# Designing a nanobody against a PaaI family thioesterase

The target, a PaaI family thioesterase: MNDSENPKLEAVRQLPLHRHLGVTDLTAGEGRSELWLTVGEASTNPAGVLHGGVLYMLCDVASYTALLSVLDHAREAATHDIHVSVMAPATPGERVRFCGRVVQQGKRLVFTEAEARAGDRLLATARVTKTVFTPRGG

The starting nanobody, numbered sequentially along the chain: EVQLVESGGGQVETGGSLRLSCQASGSTFSILVMAWFRQRPGKEREFVATIVIVNDKTTYGSSVKGRFTISRDNAKSTVYLQMNSLKPEDTAVYYCYAWMFLRQSWGQGTQVTVSS

Here is the predicted structure of the unmutated complex.
């Protein structure tokens, strides 16, 4: 199923928190994803730089959407753990690119990675483990 | 929990039209996406159409675009699939689908058969 035909990817694009933060251009396919954030008032910390929590969250979103692009629709995924290394700040007006990828897809666990960059400057890397399951009631 | 009940399936001649309905009940407030999928004989289940509840944005599979229309009646928690210009290759079991983040519901499916 391609990006334009995956209803879960469209719902992630439309989530109120993502729209509030200014997340744009979310695409995913073949176990990879990309999304963009322009750093603004809603995404800065008191020091006036990109909030670390926003980095953590969008690395998780990049990981999740990469997985959604290859996950059977009858299955769901939830974050088991996330490890994020923050390496550099970003300031208001900078455009940050988040990229996710599926590293290994097992039966119950999927290992993913994400990174965030402003231009060539690496802001963060993440390793995210997802549990996959078939939801009750389906 | 959300339950989905489809109706409107049946047999129709090539070039004909059918309208499928899907009634949602239960915790319908939690639904983020409604969709139709289909499974053709010998094939895997494939995406047909979606509607995103917050903004009514619709998306269609390439094989049905221009012929099928998804719509909804918010007051009745009902989603429709209007199928026009039907072809034999549209013969399939059509499934209604609802997604509530980490949870999902599928209807039992309704058979659509398009005869030559």
């Amino acid at each position: 199923m391609n990006d334009s035909e995956n209803p879960k990817l469209e719902a992630v694009r439309q989530l109120p928190l993502h729209r509030h933060l200014g997340v744009t251009d979310l695409t995913a396919g073949e176990g990879r994803s990309e999304l963009w954030l322009t750093v603004g008032e809603a995404s800065t910390n008191p020091a006036g730089v990109l909030h670390g929590g926003v980095l953590y969250m969008l690395c998780d979103v990049a990981s999740y959407t990469a997985l959604l692009s290859v996950l059977d629709h009858a299955r769901e995924a939830a974050t088991h753990d996330i490890h994020v290394s923050v390496m550099a700040p970003a300031t208001p007006g900078e455009r940050v690119r988040f990229c996710g990828r599926v590293v290994q897809q097992g039966k119950r666990l999927v290992f993913t990675e994400a990174e965030a960059r402003a231009g060539d400057r690496l802001l963060a890397t993440a390793r995210v483990t997802k549990t996959v399951f078939t939801p009750r009631g389906g | 929990e959300v339950q989905l009940v489809e109706s409107g399936g049946g047999q129709v001649e090539t070039g004909g039209s059918l309208r499928l309905s899907c009634q949602a009940s239960g915790s319908t407030f939690s639904i983020l996406v409604m969709a139709w999928f289909r499974q053709r004989p010998g094939k895997e289940r494939e995406f047909v159409a979606t509607i995103v509840i917050v903004n009514d944005k619709t998306t269609y599979g390439s094989s049905v675009k221009g012929r099928f229309t998804i719509s909804r009646d918010n007051a009745k928690s009902t989603v429709y699939l209007q199928m026009n210009s039907l072809k034999p290759e549209d013969t399939a079991v059509y499934y209604c689908y609802a997604w509530m983040f980490l949870r999902q519901s599928w209807g039992q499916g309704t058979q659509v058969t398009v005869s030559s």

All structures and binding effects here are computed predictions, so experiments might tell a different story.

## CDR2 and CDR3

Q: Is the Asn55Gln/Trp99Phe variant predicted to bind more tightly than the starting nanobody, our first reference?

A: No, less tightly. In the reference, CDR2's Asn55 hydrogen-bonds to target Gln14, while CDR3's Trp99 rests against target Lys8 and Ala11 and hydrogen-bonds to Glu76. Glutamine is longer and phenylalanine lacks tryptophan's ring NH, so either bond could suffer, though the variant has no reliable modelled position.

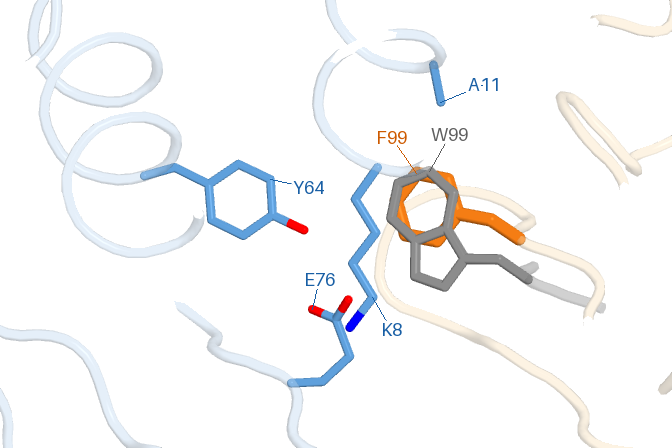
Trp99Phe, with the old side chain gray, the new one orange, and target Lys8, Ala11, Tyr64 and Glu76 blue. Here and below, any dashes link polar atoms that lie close in one sampled model; the description keeps to bonds found in a majority of the models.

Q: Would ordering Asn55Gly with Arg103Asp give me a better predicted binder?

A: No, a worse one. Glycine removes the side chain that bonds to target Gln14. CDR3's Arg103 only grazes target Glu76 and Pro135, but aspartate there might repel the glutamate. The variant's placement is uncertain, and neither mutation can be singled out.

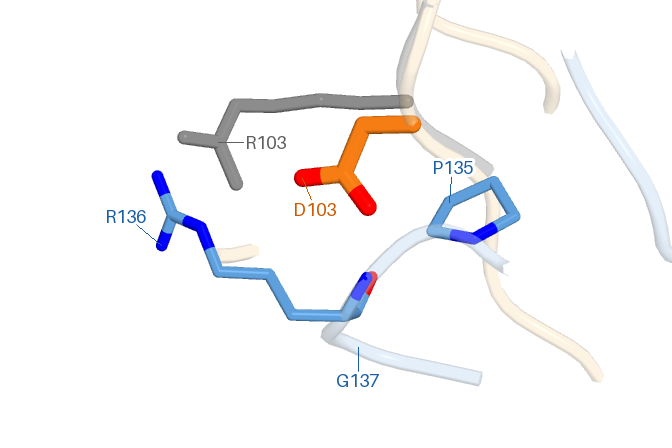
Arg103Asp with target Pro135, Arg136 and Gly137.

Q: Is Tyr97Glu favourable or unfavourable for modelled binding?

A: Unfavourable. CDR3's Tyr97 hydrogen-bonds to target Lys8. Glutamate could in principle pair with that lysine, but no convincing complex emerges, suggesting that a charge cannot stand in for the aromatic ring.

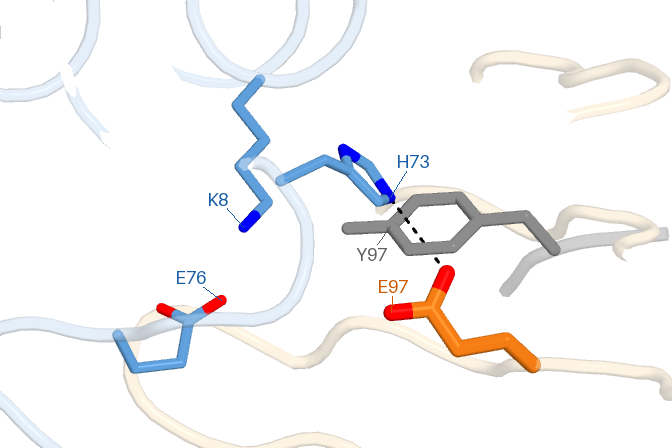
Tyr97Glu with target Lys8, His73 and Glu76.

Q: If I introduce Val54Ser and Asn55Thr, what happens to predicted binding?

A: It decreases. Both original CDR2 residues meet target Gln14, valine through packing and asparagine through a hydrogen bond. Serine offers less nonpolar surface and threonine less reach, which may matter, although the new contacts are unresolved.

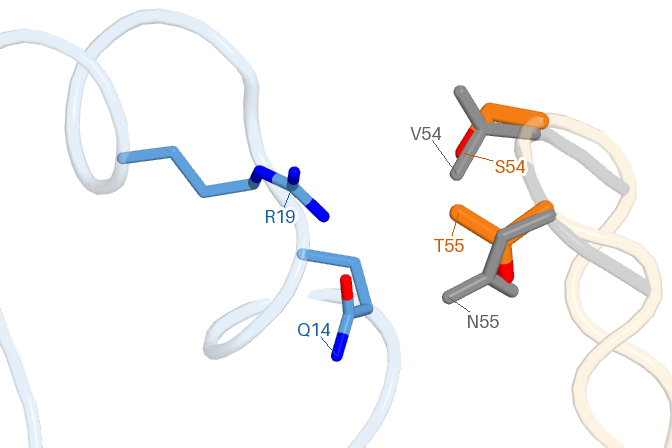
Val54Ser and Asn55Thr with target Gln14 and Arg19.

Q: Do Tyr97Arg and Leu102Tyr make a better, worse or equivalent binder in the model?

A: A worse binder, so the starting design remains the reference. Arginine puts a positive charge where Tyr97 bonds to target Lys8, and tyrosine adds bulk where CDR3's Leu102 touches target Ala78. Repulsion and crowding are plausible, but there is no dependable structure to check.

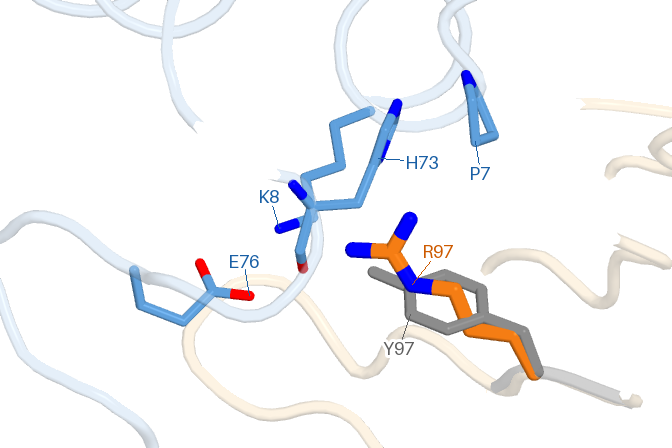
Tyr97Arg laid onto the earlier design's pose, with target Pro7, Lys8, His73 and Glu76.

## CDR3 beside target Glu76 and Pro135

Q: If we swap in Gln104Asn, is the binder expected to hold on any differently?

A: Yes, far better, and this variant becomes the reference. The binder's Gln104 hydrogen-bonds to target Glu76 and the His73 backbone, and touches Ala74 and Pro135. Asparagine keeps the Glu76 bond and Pro135 contact but bonds to the Ala74 backbone instead. The same amide on a shorter stem seems to suit this target loop.

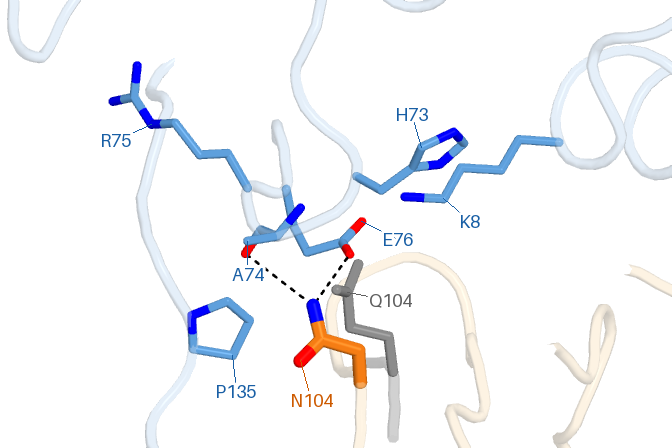
Gln104Asn with target His73, Ala74, Glu76 and Pro135.

Q: Is the Arg103Ser variant predicted to bind more tightly than this reference?

A: Yes, far more tightly, and the mutation is carried forward. Arginine only skims target Glu76 and Pro135, whereas serine settles against Pro135. Shedding a long side chain may help CDR3 seat itself, even though the binder's Leu102 loses contact with target Ala78. These modest changes hardly explain the size of the gain.

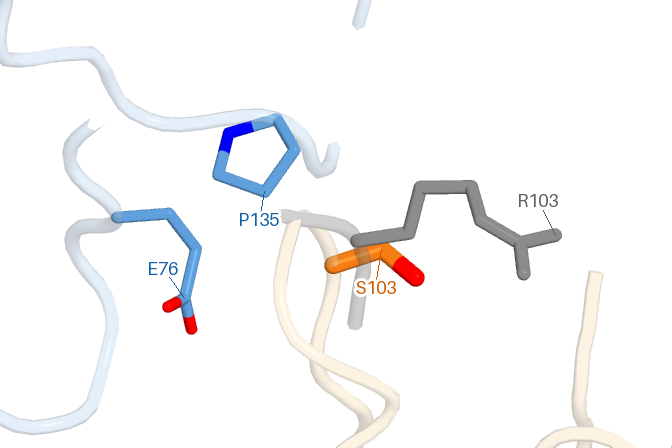
Arg103Ser with target Glu76 and Pro135.

## The target's N-terminal helix and neighbouring loops

Q: Would ordering Val33Tyr give me a better predicted binder?

A: No, a far worse one. CDR1's Val33 nestles against Pro7 and Ala11 on the target helix. Tyrosine is probably too large for that spot, though the model cannot place the variant with confidence.

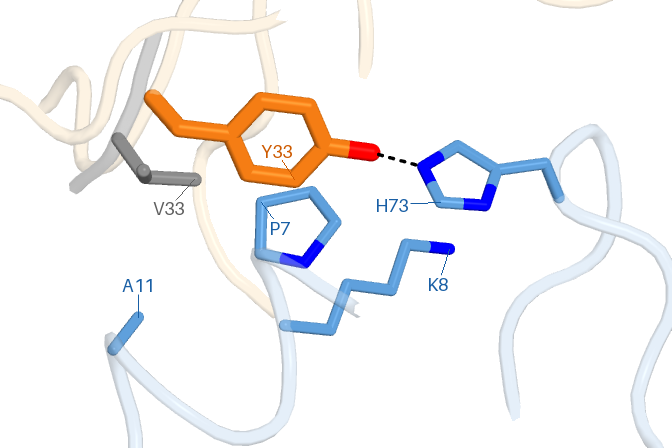
Val33Tyr with target Pro7, Lys8, Ala11 and His73.

Q: Is Val52Thr with Tyr97Glu favourable or unfavourable for computed binding?

A: Strongly unfavourable. CDR2's Val52 lies against target Glu10, Ala11 and Gln14, and threonine would make that contact more polar. The binder's Tyr97 now leans on target His73 and bonds to its backbone. No trustworthy complex emerges. Tyr97Glu has already hurt on its own, while threonine's share is unknown.

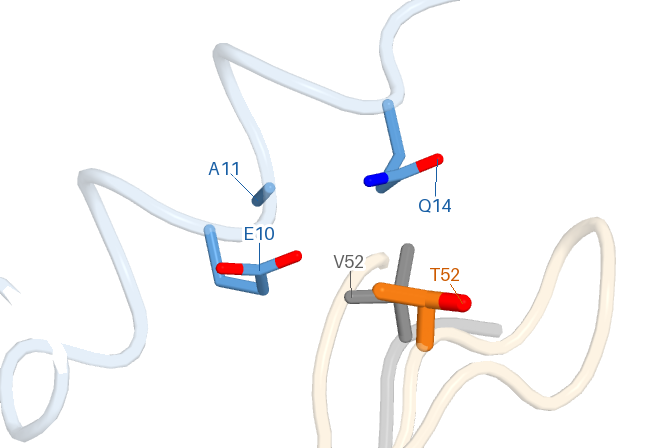
Val52Thr laid onto the earlier design's pose, with target Glu10, Ala11 and Gln14.

Q: If I introduce Tyr97Phe and Asn104Asp, what happens to predicted binding?

A: It falls sharply. Phenylalanine lacks the hydroxyl that bonds to target His73. In this reference, the binder's Asn104 hydrogen-bonds to target Glu76 and the backbones of His73 and Ala74. Aspartate lacks the amide's donor hydrogens and could repel Glu76, although the variant's geometry is uncertain.

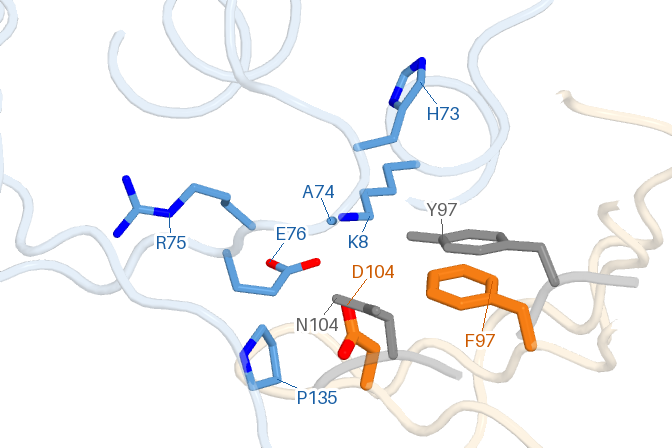
Tyr97Phe and Asn104Asp with target Lys8, His73, Ala74 and Glu76.

Q: Does Ser103Thr make a better, worse or equivalent binder in the model?

A: A much worse binder. Serine sits against target Pro135, and threonine's extra methyl branches close to the backbone, where it might crowd that contact or reshape CDR3. Without a reliable structure, this is a guess.

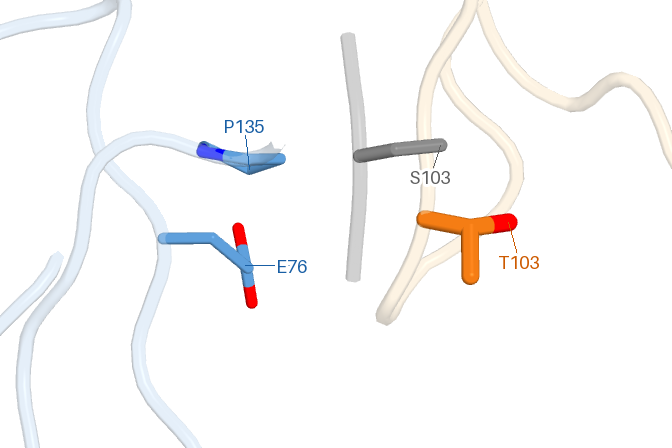
Ser103Thr with target Glu76 and Pro135.

Q: If we swap in Trp99Glu, is the binder expected to hold on any differently?

A: Yes, it loses much of its hold. Glutamate still touches target Lys8 and Ala11 and even forms a salt bridge with Lys8, but the hydrogen bond to target Glu76 gives way to two negative charges close together. Packing along the helix also shifts, with binder Phe47 and Thr50 leaving target Pro7. Repulsion and the missing ring probably outweigh the salt bridge.

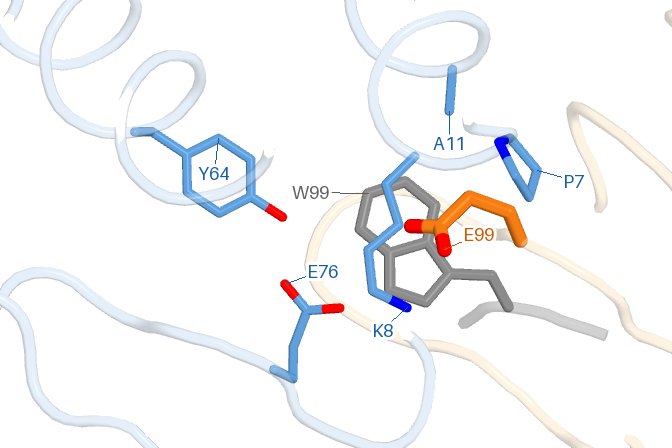
Trp99Glu with target Pro7, Lys8, Ala11 and Glu76.

## Around target Glu10 and His73

Q: Is the Lys57His/Ser103Asn variant predicted to bind more tightly than the reference, which still carries just Gln104Asn and Arg103Ser?

A: Yes, more tightly, and it becomes the reference. In CDR2, histidine trades lysine's salt bridge with target Glu10 for a hydrogen bond and packing, while staying against Gln14. Asn103 only brushes target Glu76, Pro135 and Arg136, but its neighbour Leu102 regains target Ala78 and bonds to Glu76 through its own backbone. Either mutation, or both, could be responsible.

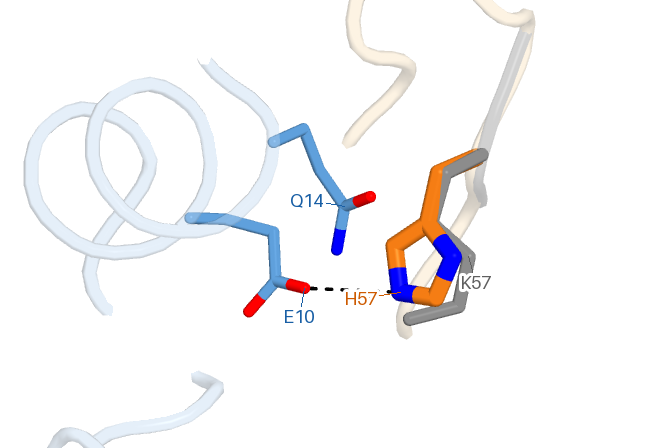
Lys57His with target Glu10 and Gln14.

Q: Would ordering Asn103Leu with Asn104His give me a better predicted binder?

A: No, a worse one. Leu103 makes little contact. His104 keeps the bond to target Glu76 but loses those to the His73 and Ala74 backbones. The binder's Tyr97 also leaves target His73, and Leu102 loses its backbone bond. The larger histidine may displace CDR3, though leucine could contribute.

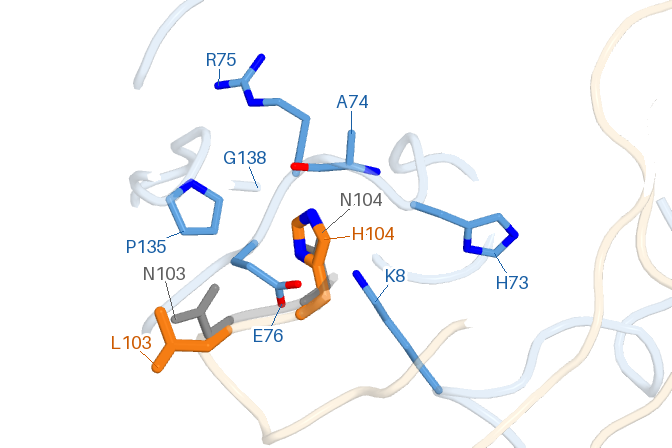
Asn103Leu and Asn104His with target His73, Ala74, Glu76 and Pro135.

Q: Is Val52Pro favourable or unfavourable for modelled binding?

A: Unfavourable. Valine touches target Glu10, Ala11 and Gln14, while proline reaches only Gln14. Binder Val54 picks up target Gln14, but binder His57 and Thr59 stop packing against Glu10, and Leu102's backbone bond disappears. Proline's constrained backbone may bend CDR2 away from part of the helix.

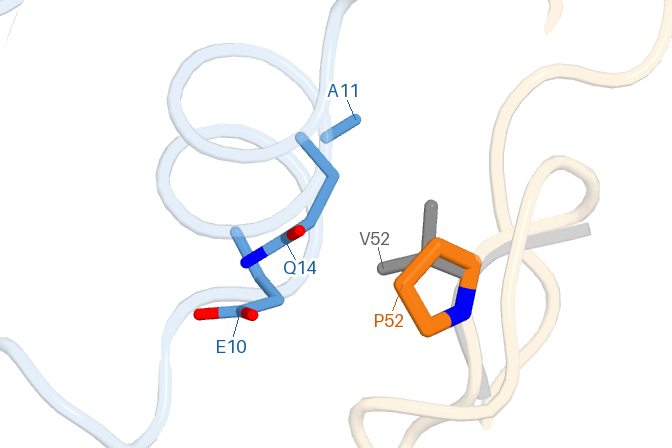
Val52Pro with target Glu10, Ala11 and Gln14.

Q: If I introduce Tyr97Phe alone, what happens to predicted binding?

A: It stays about the same, and the reference keeps tyrosine. Phenylalanine loses the backbone bond to target His73 but still rests against that residue and also touches Pro7. The hydroxyl looks dispensable, which points to Asn104Asp as the likelier culprit in the earlier pair, although the reference has since changed.

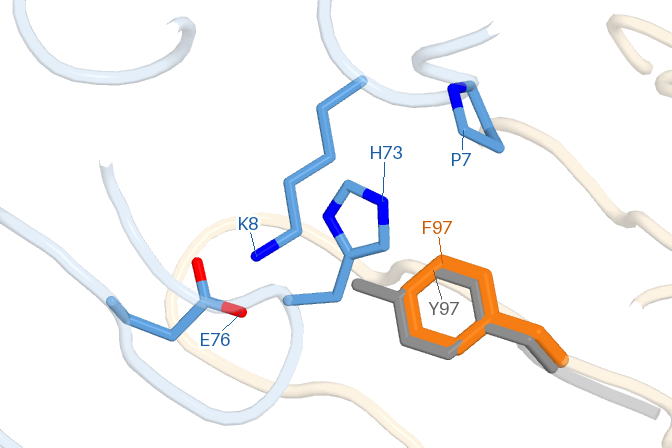
Tyr97Phe with target Pro7, Lys8, His73 and Glu76.

## The whole interface

The best design carries Lys57His, Arg103Asn and Gln104Asn. Its interface is modelled with confidence, and it is predicted to bind far better than the starting nanobody.

Its sequence: EVQLVESGGGQVETGGSLRLSCQASGSTFSILVMAWFRQRPGKEREFVATIVIVNDHTTYGSSVKGRFTISRDNAKSTVYLQMNSLKPEDTAVYYCYAWMFLNNSWGQGTQVTVSS

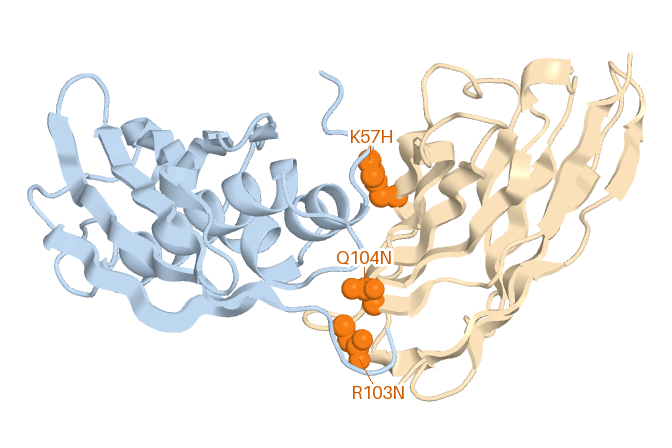
The final complex, with the target pale blue, the binder pale orange and the side chains that differ from the start as orange spheres.

Against the target helix from Pro7 to Gln14, the predictions favour compact nonpolar side chains at binder positions 33 and 52, with polar partners alongside: Asn55 for target Gln14 and His57 for target Glu10. The framework's Phe37 and Phe47 also cover target Pro7, though no variant tests them.

In CDR3, they favour an aromatic ring at 97, tryptophan at 99 to link the target helix with Glu76, and a short neutral amide at 104 to bond with target Glu76 and the His73 and Ala74 backbones. The binder's Leu102 adds nonpolar contact with target Ala78 and Phe133. Position 103 is sensitive despite its light contact, and the best-scoring variants have serine or asparagine there.

The predictions argue against glutamate at 97 or 99, tyrosine's bulk at 33, proline at 52 and threonine at 103. Aspartate and histidine at 104 look risky too, though each appears only alongside another mutation.